A phenylalanine on one of its helices is the most distinctive residue in the site addressed here on RelE, a bacterial addiction module toxin. Hydrophobic side chains from the helices and a neighbouring strand accompany it, with several lysines nearby. The binder is a nanobody. All structures and binding effects described here come from computation, and none has been measured.

Target sequence: MTNIKPSTYQIKLAATCKKSLKKLSDSDKEAFKIVVEKLINDEVLDAKYNDHRLIGNLKDFRECHIKPDLLLIYQKRADELVLYCLDVGSHSKLFGR

Starting nanobody: QVQLVESGGGLVQPGRSLRLSCAASGYTISDEIVAWYRQAPGKQRELVASILVGDIAFYADSVKGRFTISRDNGKNTVYLQMNSLKPEDTAVYYCNVVAPDYWGQGTQVTVSS

Predicted starting complex, target first:
Amino acid sequence: MTNIKPSTYQIKLAATCKKSLKKLSDSDKEAFKIVVEKLINDEVLDAKYNDHRLIGNLKDFRECHIKPDLLLIYQKRADELVLYCLDVGSHSKLFGR
Amino acid sequence: QVQLVESGGGLVQPGRSLRLSCAASGYTISDEIVAWYRQAPGKQRELVASILVGDIAFYADSVKGRFTISRDNGKNTVYLQMNSLKPEDTAVYYCNVVAPDYWGQGTQVTVSS
């Protein structure tokens, strides 16, 4: 019998994230794809992505740097095998600076 | 009423190709995440591929490089091109629209000598 590999996470997008993805350049979409592929296959992100937990009202979310000023706000729900993407964009777009 | 109908499954020899279709009616899927799942007998259902708004596509490691998901919004249809098929790909393949959570009935793919 062939062993099937364990789980790939299903992507879910907040409505805001859907809108943000439509506006990304092709270069930014490719960068998003590279990072999200790692996340859905449960890979640990390299240090360059500066992946970390957020605080305050987003304390259940993580942020990583797809590019120096292109951030992904996300949550992995391991019990549901869901990668929830809240939004993607620059620091100023996401945090108002 | 929303329906997702998969087609294109069948029995093929290893190394051959199949193209699955998922046609949606009653709901426009052009901006939705559409995914293909598969389930072999006695196994858990697993995600195979998904396609997001902007046609950004993702794949499970087990199929990457062999399978391609695509969308034809004019036909309200998503496809899964499956190349270099292996016996391990034998499963029922299901189409899923993520949020709201709609599922098709499935189409059987059997890869055997």

Numbering runs sequentially along each chain, without an antibody scheme. At the start, the nanobody's CDR2 residues L52, V53, I56 and F58 cover the hydrophobic patch around target F32. In CDR1, D31 and E32 form salt bridges with target K22 and K18. Each design is compared with the parent sequence, meaning the best one found up to that point.

## Design 1: tyrosine at 58

The mutation F to Y at position 58, in CDR2, is predicted to bind far worse. The parent's phenylalanine lies against target I11, F32, K33, V36, E37 and I40, whereas the variant cannot be placed reliably on the target. Tyrosine adds only a hydroxyl, so this largely hydrophobic spot may lack either room or a hydrogen-bond partner for it.

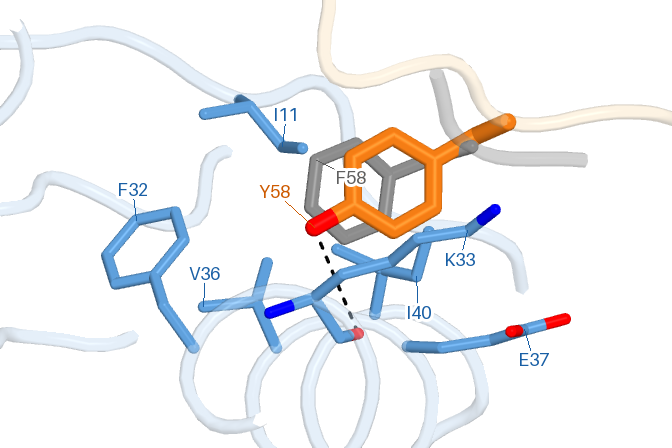
F to Y at position 58 beside target I11, F32, V36 and I40, with the old side chain gray, the new one orange and target residues blue. Each close-up shows one of several predicted models, with close polar atoms joined by dashes; the text counts only contacts that most of the models share.

## Design 2: proline at 33

With I to P at position 33, in CDR1, predicted affinity stays about the same. Isoleucine touches I11, K12 and L13 on the target's strand. Proline keeps I11 and L13 but gives up K12, and binder L47 loses contact with target Q10. A compact nonpolar ring seems adequate here, though the parent sequence is retained.

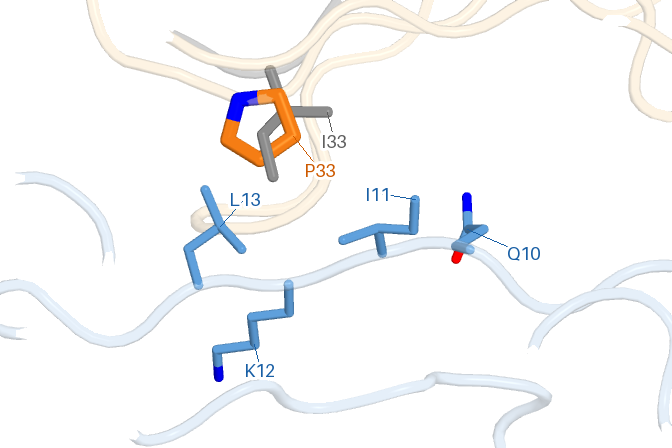
F ollowing I to P at position 33, the side chains are shown with target I11, K12 and L13.

## Design 3: glutamine at 58

Predicted affinity decreases sharply with F to Q at position 58. As with tyrosine, no trustworthy binding orientation emerges. Glutamine is smaller than phenylalanine, so the likelier common problem is polarity: burying an amide or hydroxyl among target I11, F32 and V36 means stripping away water with little in return.

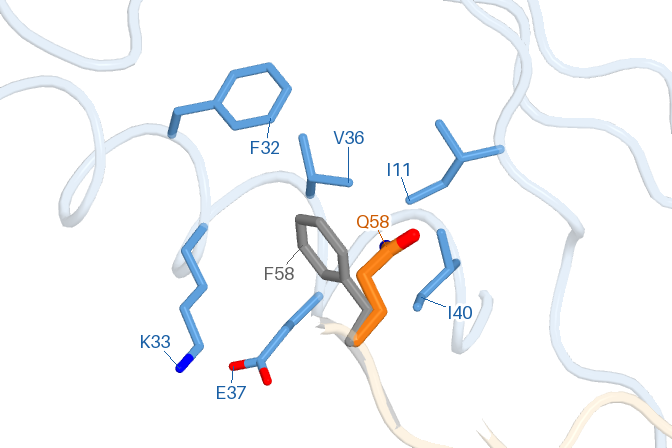
F to Q at position 58, with the variant laid onto the earlier design's pose near target I11, F32, V36 and I40.

## Design 4: methionine at 52

The design carrying L to M at position 52, in CDR2, is predicted to bind worse. Leucine reaches target I11, L13 and F32, while methionine misses L13. Both are hydrophobic, which suggests that shape matters: a branched side chain may fill this space better than a slender, flexible one.

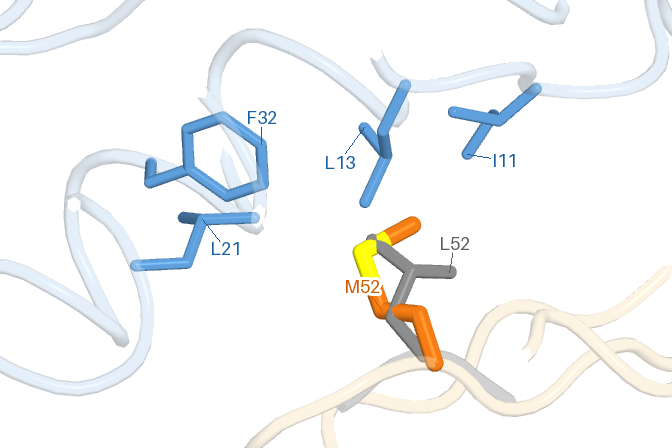
L to M at position 52 among target I11, L13, L21 and F32.

## Design 5: glutamine at 54

Changing G to Q at position 54, also in CDR2, leaves predicted affinity essentially unchanged. Glycine only grazes target K29. Glutamine rests against K22 and K29 and hydrogen-bonds to the latter, and the backbone of binder D31 gains a hydrogen bond to target K18. Contacts with flexible lysines may be worth little, since water already serves those side chains well. The mutation is not kept.

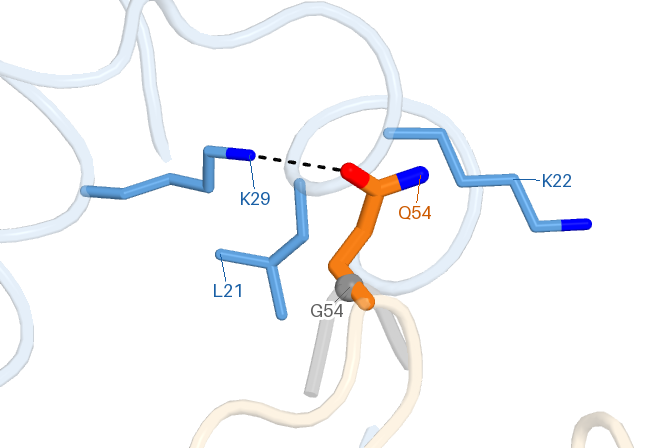
G to Q at position 54 near target L21, K22 and K29.

## Design 6: valine at 56

For I to V at position 56, in CDR2, predicted affinity decreases. Isoleucine spans target K29, F32 and K33, but valine, one carbon shorter, no longer reaches F32. Elsewhere, binder I33 loses target I11, while binder E46 and L52 pick up target K5 and L21, respectively. Those gains apparently fail to make up for the lost hydrophobic coverage.

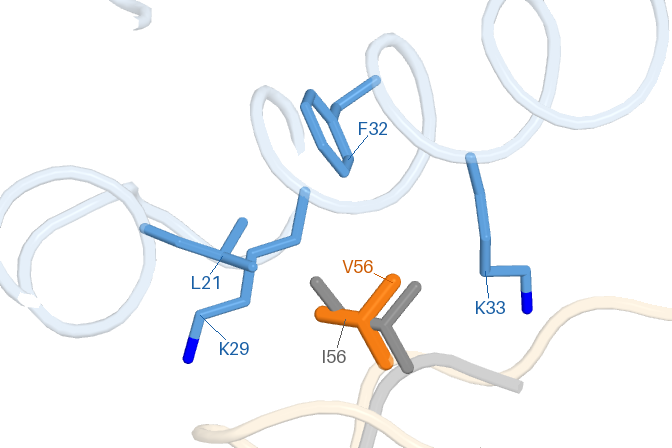
I to V at position 56 alongside target K29, F32 and K33.

## Design 7: asparagine at 56

The mutation I to N at position 56 is predicted to bind much worse. The modelled complex is too uncertain for any new contacts to be read. Together with valine, this suggests that the position needs both length and nonpolar character to cover target F32 and the hydrocarbon stems of K29 and K33.

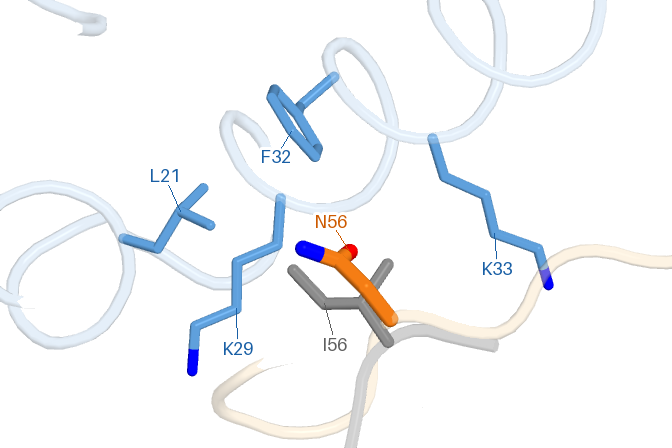
I to N at position 56, with the variant laid onto the earlier design's pose near target K29, F32 and K33.

## Design 8: phenylalanine at 54

With G to F at position 54, the nanobody is predicted to bind worse. Where glycine scarcely meets target K29, the ring leans on both K22 and K29. New backbone hydrogen bonds link binder D31 to target K18, and binder Y59 to target E37 and N41. However, the salt bridges from binder D31 and E32 disappear, as does the contact between binder V53 and target L21. The bulky ring may displace neighbours that contribute more than it does.

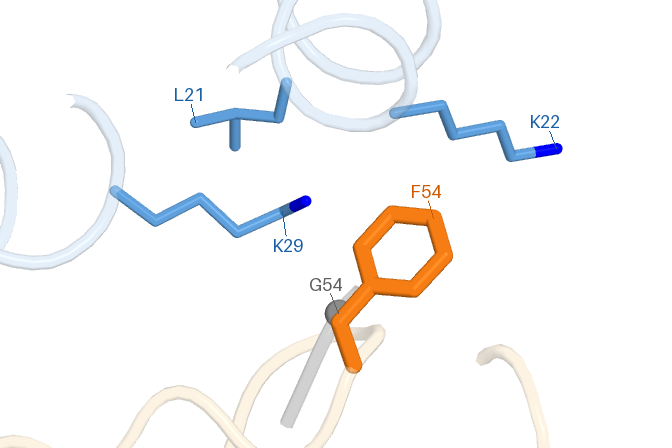
G to F at position 54 next to target L21, K22 and K29.

## Design 9: isoleucine at 54

Predicted affinity holds roughly steady for G to I at position 54. Isoleucine extends glycine's faint contact to target L21, K22 and K29, and the binder's D31 backbone again bonds to target K18. In exchange, binder I33 loses target K12, and binder L52 loses target I11 and L13. Gains and losses seem to cancel, and glycine stays.

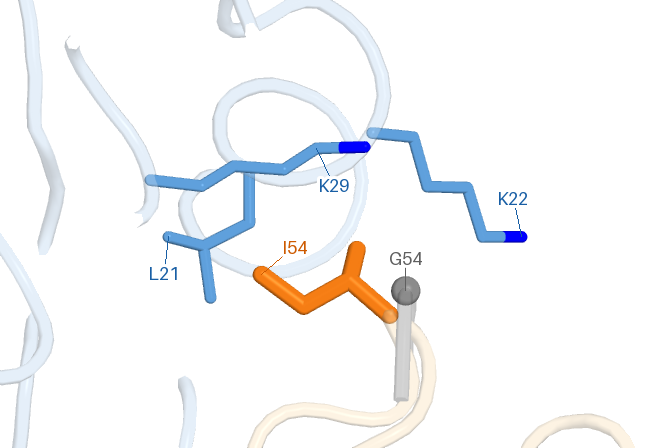
G to I at position 54 with target L21, K22 and K29.

## Design 10: glycine at 57

The mutation A to G at position 57, in CDR2, is predicted to bind better and gives a new parent sequence. Both residues merely brush target K33, so the differences lie elsewhere. The backbone of binder Y59 now hydrogen-bonds to target E37 and N41, and binder A60 meets target T8, although binder F58 loses target I40. Glycine allows backbone angles that alanine disfavors, which may help this segment settle against the helix. The Y59 bonds alone guarantee nothing, since they also appear in design 8.

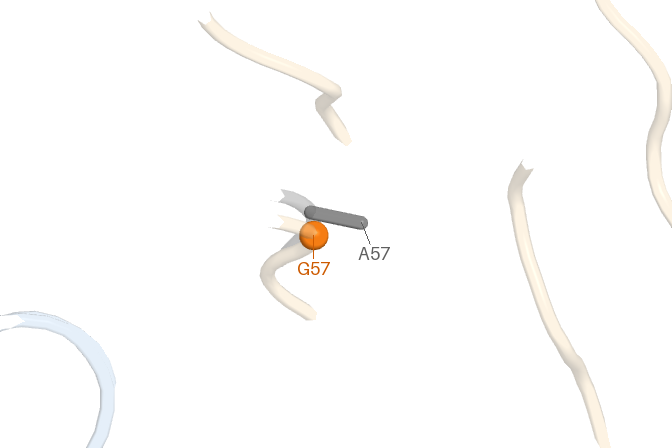
A to G at position 57, with no target residue close enough to be drawn.

## Design 11: histidine at 50

Predicted affinity decreases on mutating S to H at position 50, in CDR2. Serine hydrogen-bonds to target Q10, whereas histidine lies against target I11 and bonds to its backbone. Binder L52 and F58 gain contact with target F32 and I40, respectively, but binder D61 loses its hydrogen bonds to target N41. The larger side chain may shift the interface at the expense of these polar links.

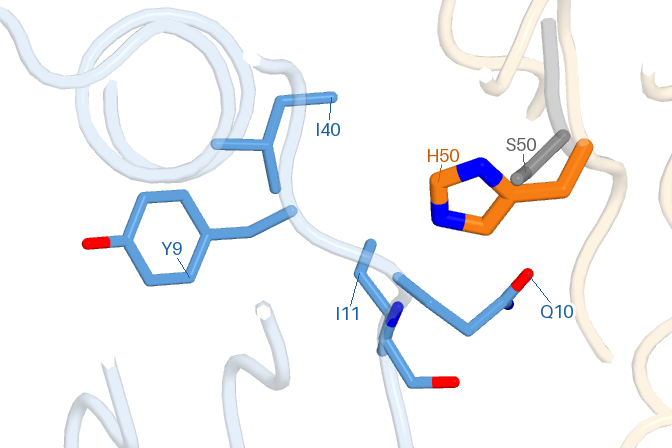
S to H at position 50 near target Y9, Q10, I11 and I40.

## Design 12: alanine at 31

The design with D to A at position 31, in CDR1, is predicted to bind far worse. The parent's aspartate forms a salt bridge with target K22 and a backbone hydrogen bond with target K18. Alanine retains only a slight touch on K18. A negative charge facing these lysines probably helps anchor the loop.

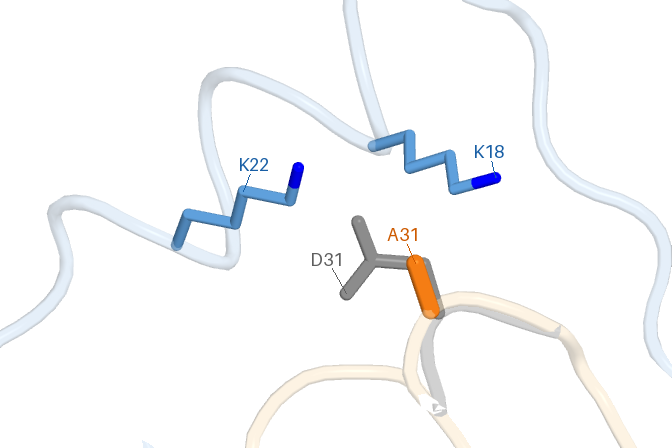
D to A at position 31 facing target K18 and K22.

## Design 13: valine at 33

Mutating I to V at position 33 makes little difference to predicted affinity. Valine keeps target L13 but lets go of I11 and K12, while binder L52 and F58 gain target F32 and I40, respectively. As with proline, a smaller nonpolar residue is tolerated, perhaps here because other contacts compensate. The parent keeps its isoleucine.

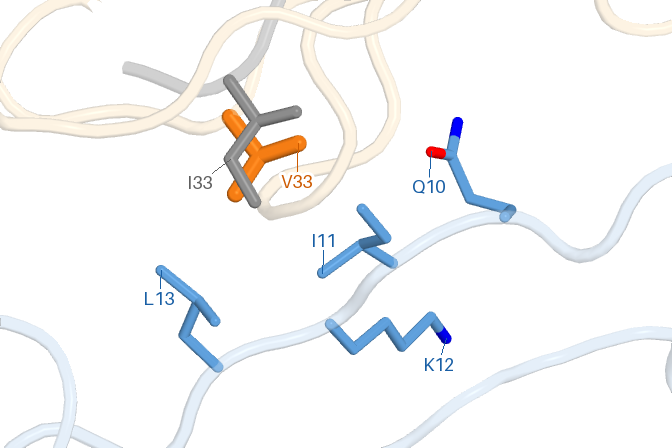
I to V at position 33 beside target I11, K12 and L13.

## Design 14: glutamine at 32

With E to Q at position 32, in CDR1, predicted affinity is about level with the parent's. In this parent, glutamate has only marginal contact with target K18. Glutamine instead hydrogen-bonds to the backbone of target Y9, with the nanobody docked differently. The tie therefore does not show that the charge is dispensable in the original orientation, and the mutation is not carried forward.

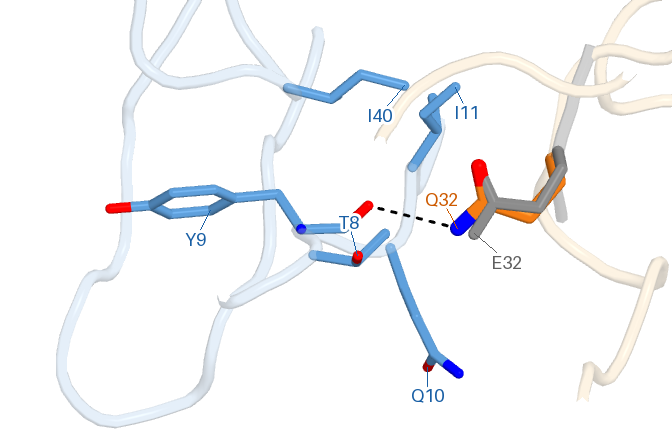
E to Q at position 32, with the old binder laid onto the new pose near target T8, Y9 and Q10.

## Design 15: glutamine at 99

Predicted affinity increases with A to Q at position 99, in CDR3, which joins G57 in the parent sequence. Alanine has no consistent contact with the target. Glutamine lies along target K12 and hydrogen-bonds to the backbone of L13, while binder D31 and L52 gain close contact with target K22 and F32, respectively. A strand's backbone is a relatively fixed partner, which may explain why glutamine helps here but not among the lysines at position 54.

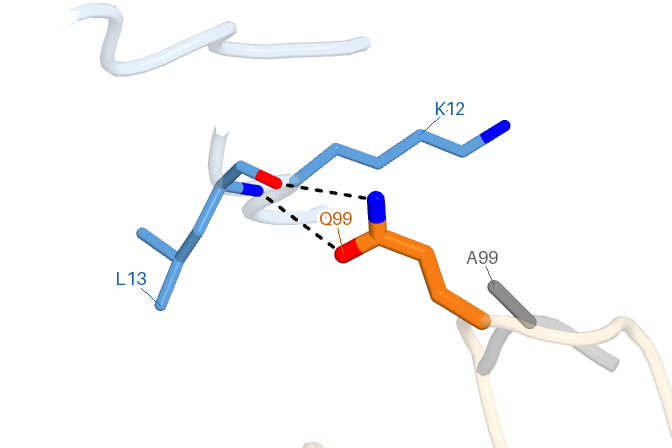
A to Q at position 99 next to target K12 and L13.

## Design 16: asparagine at 59

The mutation Y to N at position 59, in CDR2, is predicted to bind about as well as the parent. Both residues hydrogen-bond to target E37 and N41 through their backbone, which likely explains the indifference to the side chain. Binder I33 loses contact with target I11, and tyrosine is retained.

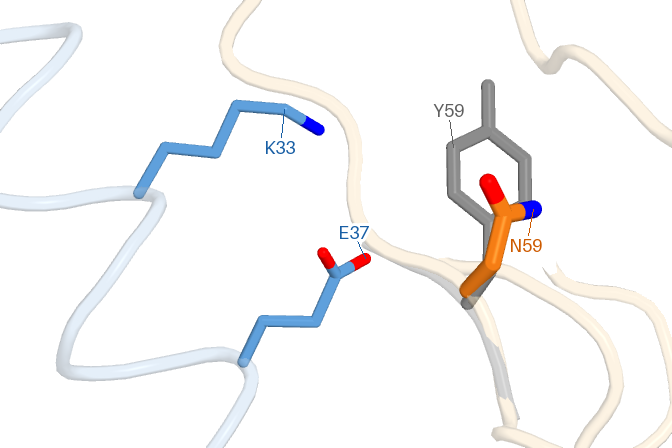
Y to N at position 59 near target K33 and E37.

## Design 17: leucine at 58

With F to L at position 58, the nanobody is predicted to bind better, and this becomes the parent sequence. Leucine keeps phenylalanine's contacts with target I11, K33, V36 and E37 but not F32, and binder L52 loses target L13 and F32. These losses do not explain the gain. Unlike tyrosine and glutamine, tested in an earlier parent, leucine is wholly nonpolar, and its smaller size may let it fit more comfortably than phenylalanine.

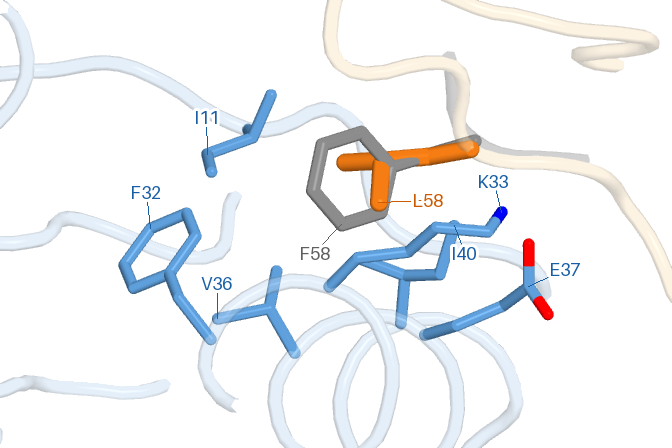
F to L at position 58 among target I11, F32, K33, V36 and E37.

## Design 18: tryptophan at 32

Predicted affinity decreases steeply with E to W at position 32. In the current parent, glutamate forms a salt bridge with target K18, while tryptophan finds no stable contact. Since uncharged glutamine ties in an earlier parent, albeit docked differently, the ring's bulk may matter as well as the lost charge. The parent is unchanged.

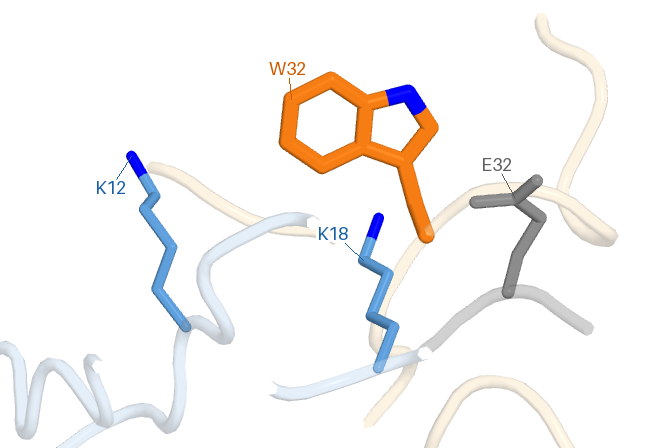
E to W at position 32 near target K12 and K18.

## What the target wants

The best sequence is design 17, which combines A to G at position 57, A to Q at position 99 and F to L at position 58. It is predicted to bind far better than the starting nanobody, and its interface is modelled with confidence.

Final nanobody: QVQLVESGGGLVQPGRSLRLSCAASGYTISDEIVAWYRQAPGKQRELVASILVGDIGLYADSVKGRFTISRDNGKNTVYLQMNSLKPEDTAVYYCNVVQPDYWGQGTQVTVSS

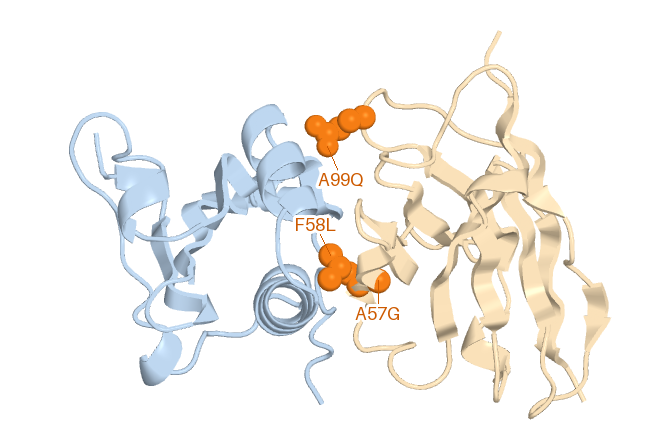
The whole final complex, with the target pale blue, the binder pale orange and side chains that differ from the start as orange spheres.

The predictions favor branched hydrophobic side chains over the patch formed by target I11, F32 and V36: leucine at binder positions 52 and 58, and isoleucine at 56. Around that core, they favor aspartate at binder position 31 for target K22, glutamate at 32 for target K18, and a small serine at 50 for target Q10. Glutamine at binder position 99 reaches the target's strand backbone, while glycine at 57 accompanies backbone hydrogen bonds to target K33, E37 and N41.

Binder positions 33 and 59 tolerate the substitutions tested, and 54 accepts moderate side chains without predicted benefit. The predictions argue against polar groups at 56 or 58, valine at 56, methionine at 52, loss of the aspartate at 31, and bulky rings at 32, 50 or 54. Extra contacts are not enough by themselves, because a new side chain can cost its neighbours theirs.